Researcher: The target is a GntR family transcriptional regulator from Phycisphaerales, and the binder is an 82-residue minibinder.
Target sequence: MESNNAQRAYEHVFGKLVSGQYKPGTRLRYGPIGKEIGVSATPVREAIGRLASQGYVSLVPNLGAVVREPDRDEIVELYEIRTALECCAVQKAASNRTTQQLDYLVELLTQMRQFATLLRDDKLAVLSPEQMNHYLAVDESFHAYIMQLAGNKRLLKMVRDLRILARIFRDYERDRPRFKQVVSTYRYHAQLVNAIRKGSADKASQWMKQHIMTGLAEMLHSHDKRHAQSQWD
Starting binder sequence: MSSEDEFWDILDYYEEELFQLYEESLDDGGGDSDATKKEMKKAAKEMKKDVKKYIKKPKSKEDRKEFKEHADFLLEIFGLKV

Predicted structure:
Amino acid sequence: MESNNAQRAYEHVFGKLVSGQYKPGTRLRYGPIGKEIGVSATPVREAIGRLASQGYVSLVPNLGAVVREPDRDEIVELYEIRTALECCAVQKAASNRTTQQLDYLVELLTQMRQFATLLRDDKLAVLSPEQMNHYLAVDESFHAYIMQLAGNKRLLKMVRDLRILARIFRDYERDRPRFKQVVSTYRYHAQLVNAIRKGSADKASQWMKQHIMTGLAEMLHSHDKRHAQSQWD
Amino acid sequence: MSSEDEFWDILDYYEEELFQLYEESLDDGGGDSDATKKEMKKAAKEMKKDVKKYIKKPKSKEDRKEFKEHADFLLEIFGLKV
Repeated sequence: MESNNAQRAYEHVFGKLVSGQYKPGTRLRYGPIGKEIGVSATPVREAIGRLASQGYVSLVPNLGAVVREPDRDEIVELYEIRTALECCAVQKAASNRTTQQLDYLVELLTQMRQFATLLRDDKLAVLSPEQMNHYLAVDESFHAYIMQLAGNKRLLKMVRDLRILARIFRDYERDRPRFKQVVSTYRYHAQLVNAIRKGSADKASQWMKQHIMTGLAEMLHSHDKRHAQSQWD
Repeated sequence: MSSEDEFWDILDYYEEELFQLYEESLDDGGGDSDATKKEMKKAAKEMKKDVKKYIKKPKSKEDRKEFKEHADFLLEIFGLKV
């Protein structure tokens, strides 16, 4: 059993990873993190060791860790597995849903729509960091609920872990969703809800695959752009 | 290609055109946003016509409502819903 301070350090660092406060490539130092939360470096080292075993960070001998920055192949491999599992999950959701479950998905969809309206009405290029955190939380709730509807606890856990990793790999400072991306994401989610409402497992799977492939293309584009710039240094 | 796929192709085509025009309309003060907004209204009118023609084909009442909801979202989000 990990110490209470090691669990606190884990939750603190993990929270910053998934919220985008720690970018890919960020150095995580034991001492400064311990100071932030009022613990020594020892429980922070334990927490970071756990995060490293989960593949979220790479250990740097004697200095802490670095938030993982995936190579291109790793991104592709992650999204291939996500496609297989998430398409399976949404097919099961389309076969198993009730009217009450659909109502909750529609509520989440309505919340997602509001971010597109906000960007349009305020003529914003991107969401603020606080708005981005709320947007990501709503998106996570939507997908998590679809995974719950699949009715397979092992599948839900595997998909959750893969989505956490994809979220940690994302550079939110450089790749915050723009108006076009927010609208496109809403449209995919609306198409998913409608396919689930109809009980159309094959259509739900096709929309999920397109949605994931669009996300892959965006992540690869951002990755390739960063690496092209790095080569000129 | 199924007839439902035809509908999504219509929406994808107009979504891309409307995004291009919308981004042009957000000029920092150097563009002709009034002319661009007129082009957006023209594109929206053409989209409504194509969607209406598709929706009139035989389909279930639920399908027709659903397709209309998707089209209405695009009109609404670009400020073109009447």

Modeller: The structures are predicted, not measured, and every effect on binding is a computed judgement, based on how a structure prediction model rates the interface.

Researcher: Take E to V at position 15, in the binder's helix 1. What does E15 do there, and what follows?

Modeller: E15 packs against the target's R187 and forms a salt bridge with it. The predicted effect of the substitution is negative, so the starting design remains the running best. V15 makes no steady contact with the target, and the binder's F73 also loses its packing on V183 and R187. Probably the lost charge pair matters: valine is uncharged and cannot replace it.

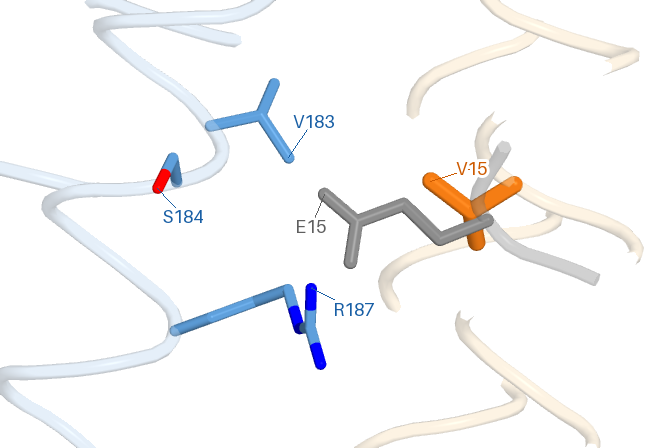
Close-up of E to V at position 15, with the old side chain in gray, the new one in orange and the target's V183, S184 and R187 in blue. Dashes in these pictures mark polar contacts in a single prediction; the description keeps to bonds found in a majority of the models.

Researcher: The next mutant carries three substitutions in helix 1: E to W at position 4, W to K at position 8 and L to E at position 26.

Modeller: E4 pairs with the target's K198, W8 packs on Q191 and W207, and L26 only grazes K123. This mutant ranks far lower than the running best, which stays in place. W4 now packs on W207, K8 keeps W207 and hydrogen-bonds to Q210, and E26 holds nothing steadily. One plausible cost is electrostatic, since an acid facing K198 is gone and a lysine has arrived near a basic surface, but the three changes cannot be separated.

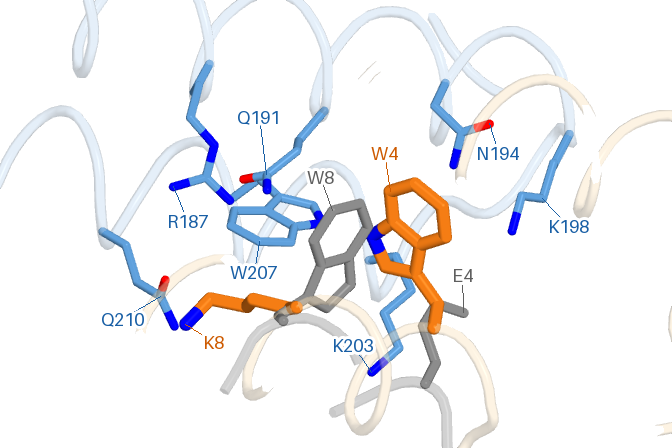
Close-up of W to K at position 8 and E to W at position 4, with the target's R187, Q191, N194, K198, K203, W207 and Q210.

Researcher: What about E to Q at position 16 and L to W at position 26, both in helix 1, together with H to F at position 70 in helix 3?

Modeller: E16 has a salt bridge with the target's K180, L26 has its slight contact with K123, and H70 packs on A190 and Q191 while hydrogen-bonding to N194. The predicted effect is negative, and the running best is unchanged. W26 gains packing on K123, L124 and A125, yet Q16 merely brushes K180 and F70 keeps only A190. The lost charge and hydrogen bond may outweigh the added aromatic contact, though no single substitution can be blamed.

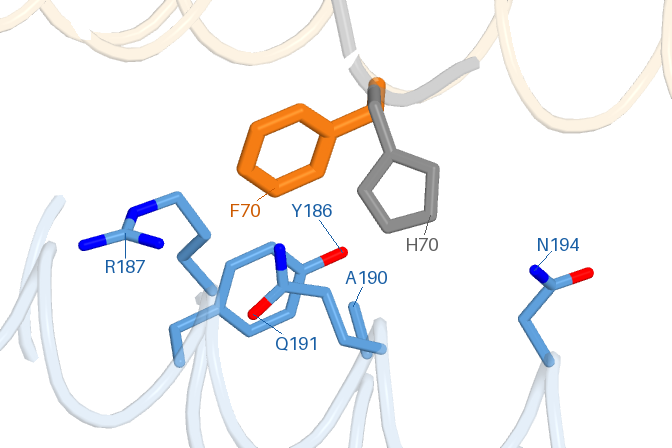
Close-up of H to F at position 70, with the target's Y186, R187, A190, Q191 and N194.

Researcher: Now E to R at position 4, F to L at position 19 and E to Y at position 76, the last of these in helix 3.

Modeller: E4 bridges to the target's K198. F19 packs on F179, K180 and V183. E76 has a salt bridge with R113, and its backbone hydrogen-bonds to R120. The mutant ranks level with the running best, so nothing is carried forward. R4 hardly reaches W207, L19 keeps all three of F19's contacts, and Y76 adds packing and a side-chain hydrogen bond on R120. Gains and losses may cancel; leucine, still apolar, at least preserves the packing at position 19.

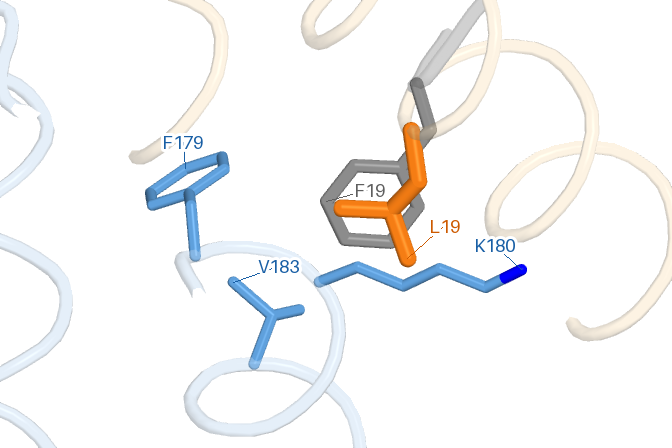
Close-up of F to L at position 19, with the target's F179, K180 and V183.

Researcher: Two helix 1 substitutions come next: L to E at position 11 and Y to R at position 22.

Modeller: L11 lies lightly against the target's R187, and Y22 packs on F179. The predicted effect is strongly negative, and the running best holds. On paper the contacts look respectable: E11 forms a salt bridge with R187, while R22 stays on F179 and its side chain hydrogen-bonds to the backbone of L119. The one listed loss is the backbone hydrogen bond from the binder's I77 to R120. These contacts do not explain so large a drop.

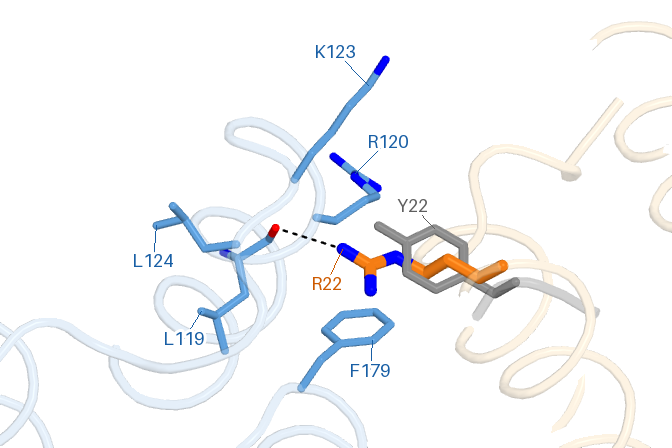
Close-up of Y to R at position 22, with the target's L119, R120, K123, L124 and F179.

Researcher: And F to I at position 73, in helix 3, on its own?

Modeller: F73 packs on four target residues: R113, V183, Y186 and R187. With isoleucine there, the mutant ranks higher and becomes the running best. I73 keeps only R113 and Y186, but the surroundings shift: the binder's W8 now also packs on N194, E4 hydrogen-bonds to N194, and E66 forms a salt bridge with R197. A smaller apolar side chain may suit this spot by letting its neighbours settle differently.

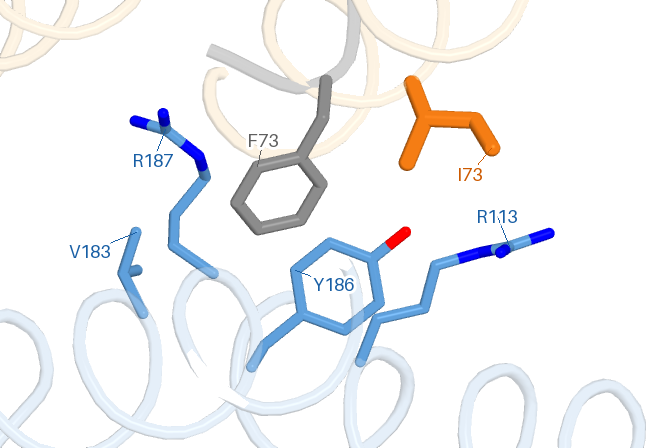
Close-up of F to I at position 73, with the target's R113, V183, Y186 and R187.

Researcher: From that new running best, consider G to W at position 30, in a loop, with I to E at position 77 in helix 3.

Modeller: G30 has no steady contact with the target. I77 packs on F179, V183 and Y186, and its backbone hydrogen-bonds to R120. This mutant falls far below the running best, which is kept. Neither new side chain is placed with confidence, so no new contacts can be read from the model. A charged glutamate is a poor replacement for an apolar side chain among F179, V183 and Y186, which may contribute, but the tryptophan's share is unknown.

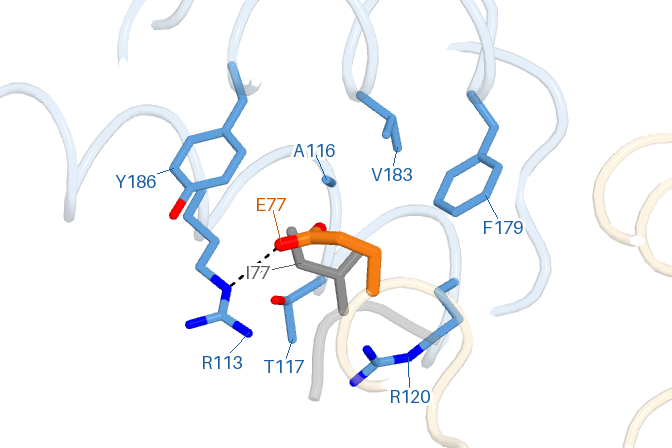
Close-up of I to E at position 77, with the target's R113, A116, T117, R120, F179, V183 and Y186.

Researcher: Then W to N at position 8, alone.

Modeller: In the running best, W8 packs on the target's Q191, N194 and W207. The predicted effect of this single substitution is strongly negative, so tryptophan stays. N8 still touches W207 and hydrogen-bonds to Q191, but its packing on Q191 and N194 is gone. The likely reason is size: asparagine is small and polar, and its hydrogen bond does not make up for the lost aromatic surface.

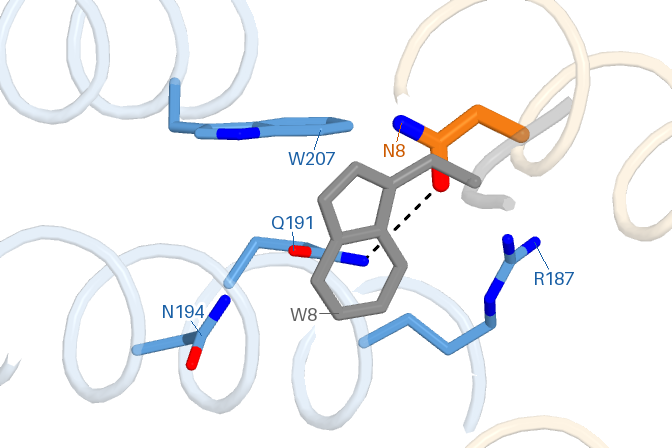
Close-up of W to N at position 8, with the target's R187, Q191, N194 and W207.

Researcher: Next, two helix 3 substitutions: E to F at position 66 and E to Q at position 76.

Modeller: E66 has salt bridges with the target's R197 and K198, while E76 contributes a backbone hydrogen bond to R120. The predicted effect is positive, and both substitutions enter the running best. F66 packs on N194 and R197, Q76 keeps the backbone bond, and the binder's D63 picks up a salt bridge with R197. Perhaps an aromatic ring serves position 66 well while D63 supplies the charge nearby, though the pair's effects are not separated.

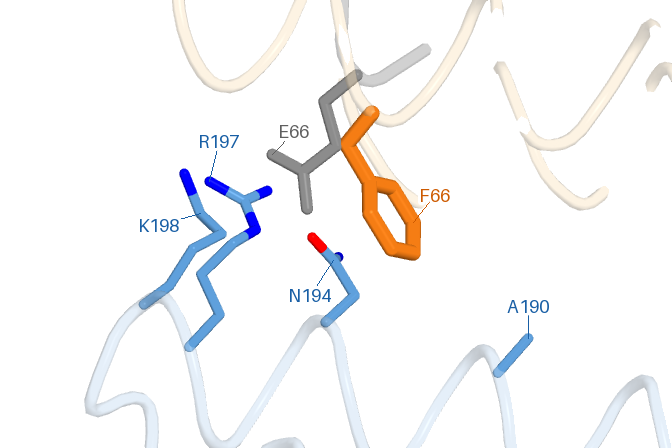
Close-up of E to F at position 66, with the target's A190, N194, R197 and K198.

Researcher: On that background, try E to M at position 4, F to Y at position 19 and F to V at position 66.

Modeller: E4 now has a salt bridge with the target's K198, packing on it, and a hydrogen bond to N194. F19 packs on F179, K180 and V183, and F66 on N194 and R197. The mutant ranks far lower, leaving the running best as it was. M4 and V66 barely make contact, and Y19 loses V183. The shared theme may be lost reach and charge: methionine cannot pair with K198, and valine is much smaller than phenylalanine. Which change costs most is open.

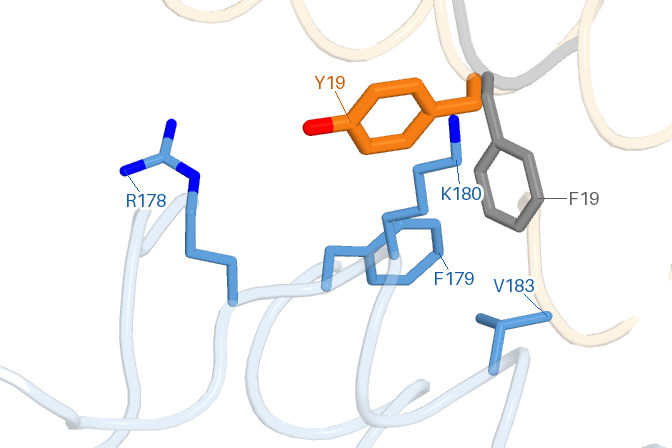
Close-up of F to Y at position 19, with the target's R178, F179, K180 and V183.

Researcher: What does D to I at position 32, in the loop, do?

Modeller: D32 forms a salt bridge with the target's K123. Replacing it leaves the ranking essentially unchanged, and the running best keeps its aspartate. I32 has no steady contact; elsewhere, the binder's L11 packs on R187. This salt bridge seems to count for little in the prediction, unlike the one lost with E15.

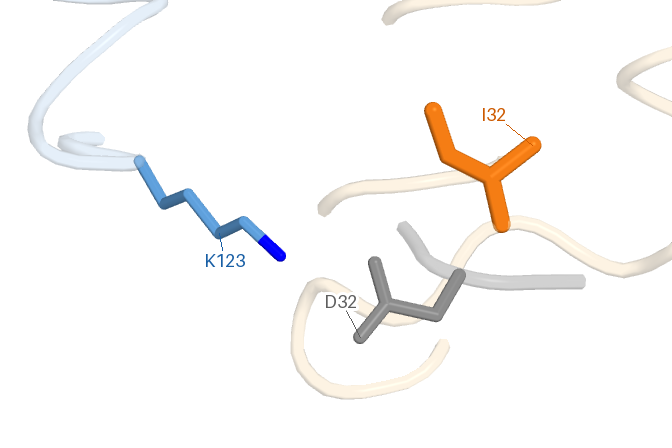
Close-up of D to I at position 32, with the target's K123.

Researcher: Now E to M at position 4 again, this time with E to D at position 16.

Modeller: E4 has the K198 and N194 contacts already described, and E16 a salt bridge with the target's K180. The predicted effect is negative, and the running best stands. Neither M4 nor D16 makes a steady contact. Methionine lacks the charge to pair with K198, and aspartate, though still acidic, is shorter than glutamate, which may be why K180 is lost. The two contributions remain entangled.

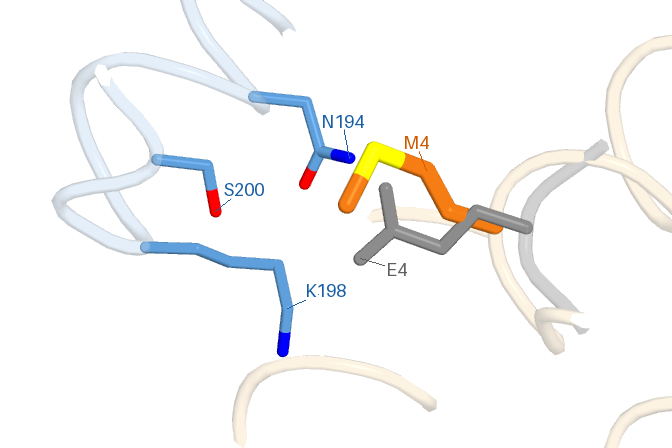
Close-up of E to M at position 4, with the target's N194, K198 and S200.

Researcher: Next come L to V at position 11 in helix 1, and H to Y at position 70 with I to M at position 77 in helix 3.

Modeller: L11 just grazes the target's R187. H70 packs on Y186 and hydrogen-bonds to it. I77 packs on R113, F179 and Y186, with its backbone bonded to R120. This mutant ranks higher and is the new running best. V11 is as marginal as L11, Y70 packs on Y186, R187 and A190, and M77 packs on A116, V183 and Y186 while keeping the backbone bond. The broader aromatic contact at position 70 may help, but the credit belongs to the trio.

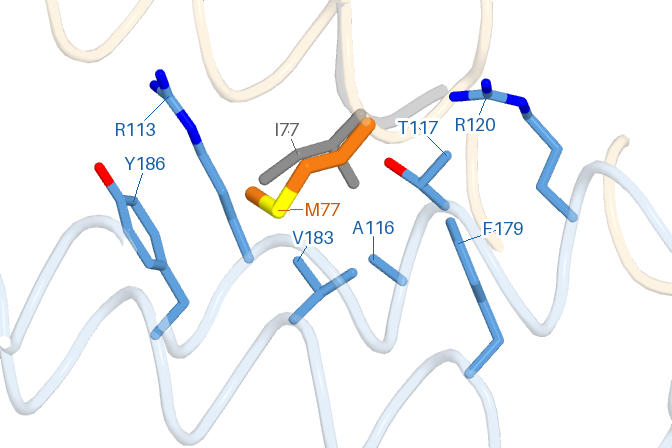
Close-up of I to M at position 77, with the target's R113, A116, T117, R120, F179, V183 and Y186.

Researcher: And E to D at position 4?

Modeller: In the present running best, E4 only skims the target's N194, K198 and W207. The mutant is predicted to do about as well, so glutamate remains. D4 forms a salt bridge with K198, packs on it and hydrogen-bonds to N194, while the binder's W8 loses its packing on R187. That trade may explain the even result; both side chains are acidic.

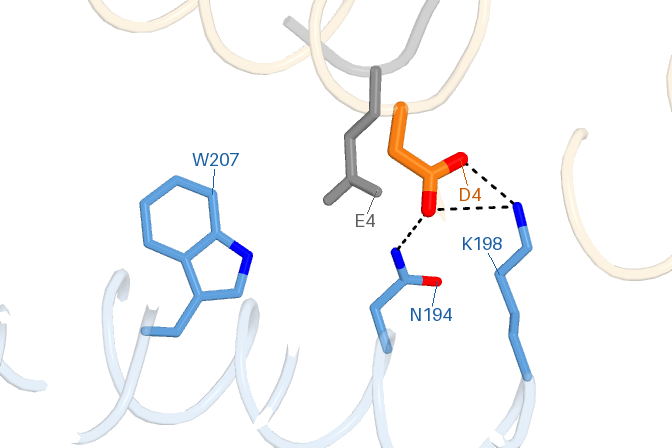
Close-up of E to D at position 4, with the target's N194, K198 and W207.

Researcher: Consider F to D at position 19, K to E at position 61 and F to Y at position 78, the latter two in helix 3.

Modeller: F19 packs on the target's F179, K180 and V183, K61 touches nothing steadily, and F78 packs on F179. The predicted effect is close to nil, and the running best is retained. D19 keeps only K180, E61 is still without contact, and Y78 packs on V183 as well as F179. Y78's extra packing may offset some of what D19 gives up, but the contacts do not settle it.

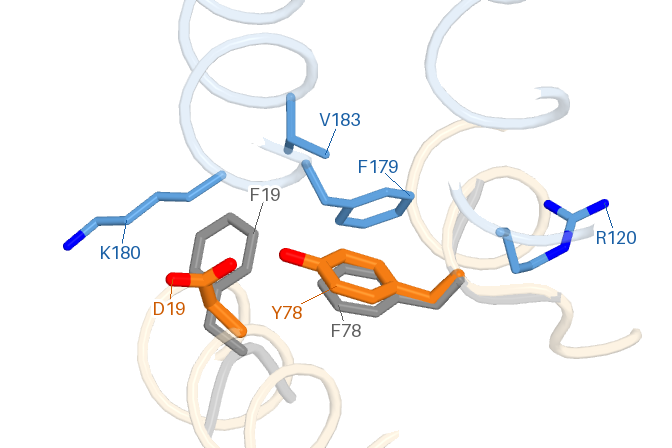
Close-up of F to D at position 19 and F to Y at position 78, with the target's R120, F179, K180 and V183.

Researcher: What of D to L at position 9, in helix 1?

Modeller: D9 has no steady contact with the target. The mutant ranks on a par with the running best, which does not change. L9 makes no contact either, although the binder's E23 loses its salt bridge with R178. A position that does not touch the target probably has little direct say.

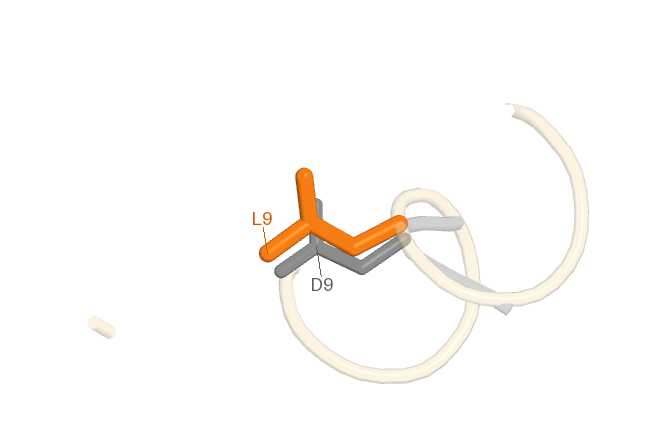
Close-up of D to L at position 9, where no target residue is close enough to be drawn.

Researcher: Which design stands as the overall best, and what does it teach about this target?

Modeller: It is the mutant that brought in V11, Y70 and M77, on top of I73, F66 and Q76. It is predicted to rank far above the starting design.
Final binder sequence: MSSEDEFWDIVDYYEEELFQLYEESLDDGGGDSDATKKEMKKAAKEMKKDVKKYIKKPKSKEDRKFFKEYADILLQMFGLKV

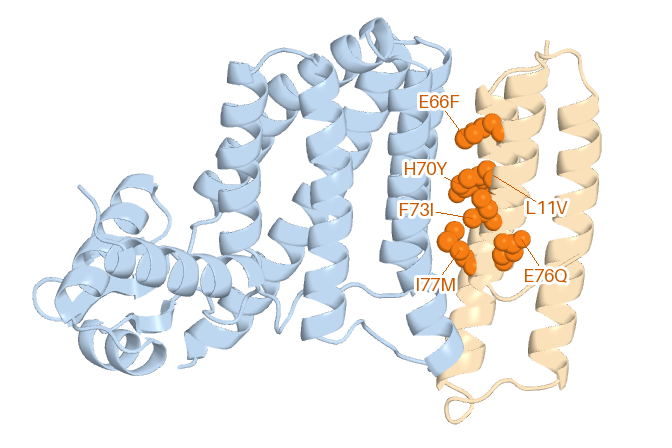
The whole final complex, with the target in pale blue, the binder in pale orange and the side chains that differ from the start as orange spheres.

Researcher: What, then, does this target want from a binder?

Modeller: The predictions favor two binder helices that combine apolar packing with acidic side chains facing a basic surface. The clearest lessons come from single substitutions. Position 8 wants tryptophan against the target's Q191 and W207; asparagine is much worse, and lysine fails in company. Position 15 wants an acid for R187. Position 73 prefers isoleucine to phenylalanine beside R113 and Y186.

Other lessons are less certain because changes came together. Phenylalanine at 66, tyrosine at 70 and methionine at 77 all arrive in mutants that rank higher, whereas glutamate at 77 appears in one that collapses, so an apolar side chain looks safer there. Position 16 seems to prefer glutamate, near K180. At position 4 either acid serves equally well, and methionine appears only in mutants that rank lower. Position 19 looks tolerant, since leucine and even aspartate sit in mutants that hold level. D5, D12 and D63 pair with K203, R187 and R197/K198 in the final model, but their value is untested.

What to avoid is trading the tryptophan at 8 for something small and polar, or removing the acid at 15. Nor should contacts simply be counted: a new salt bridge at position 11 accompanies a steep fall, and losing one at position 32 changes almost nothing.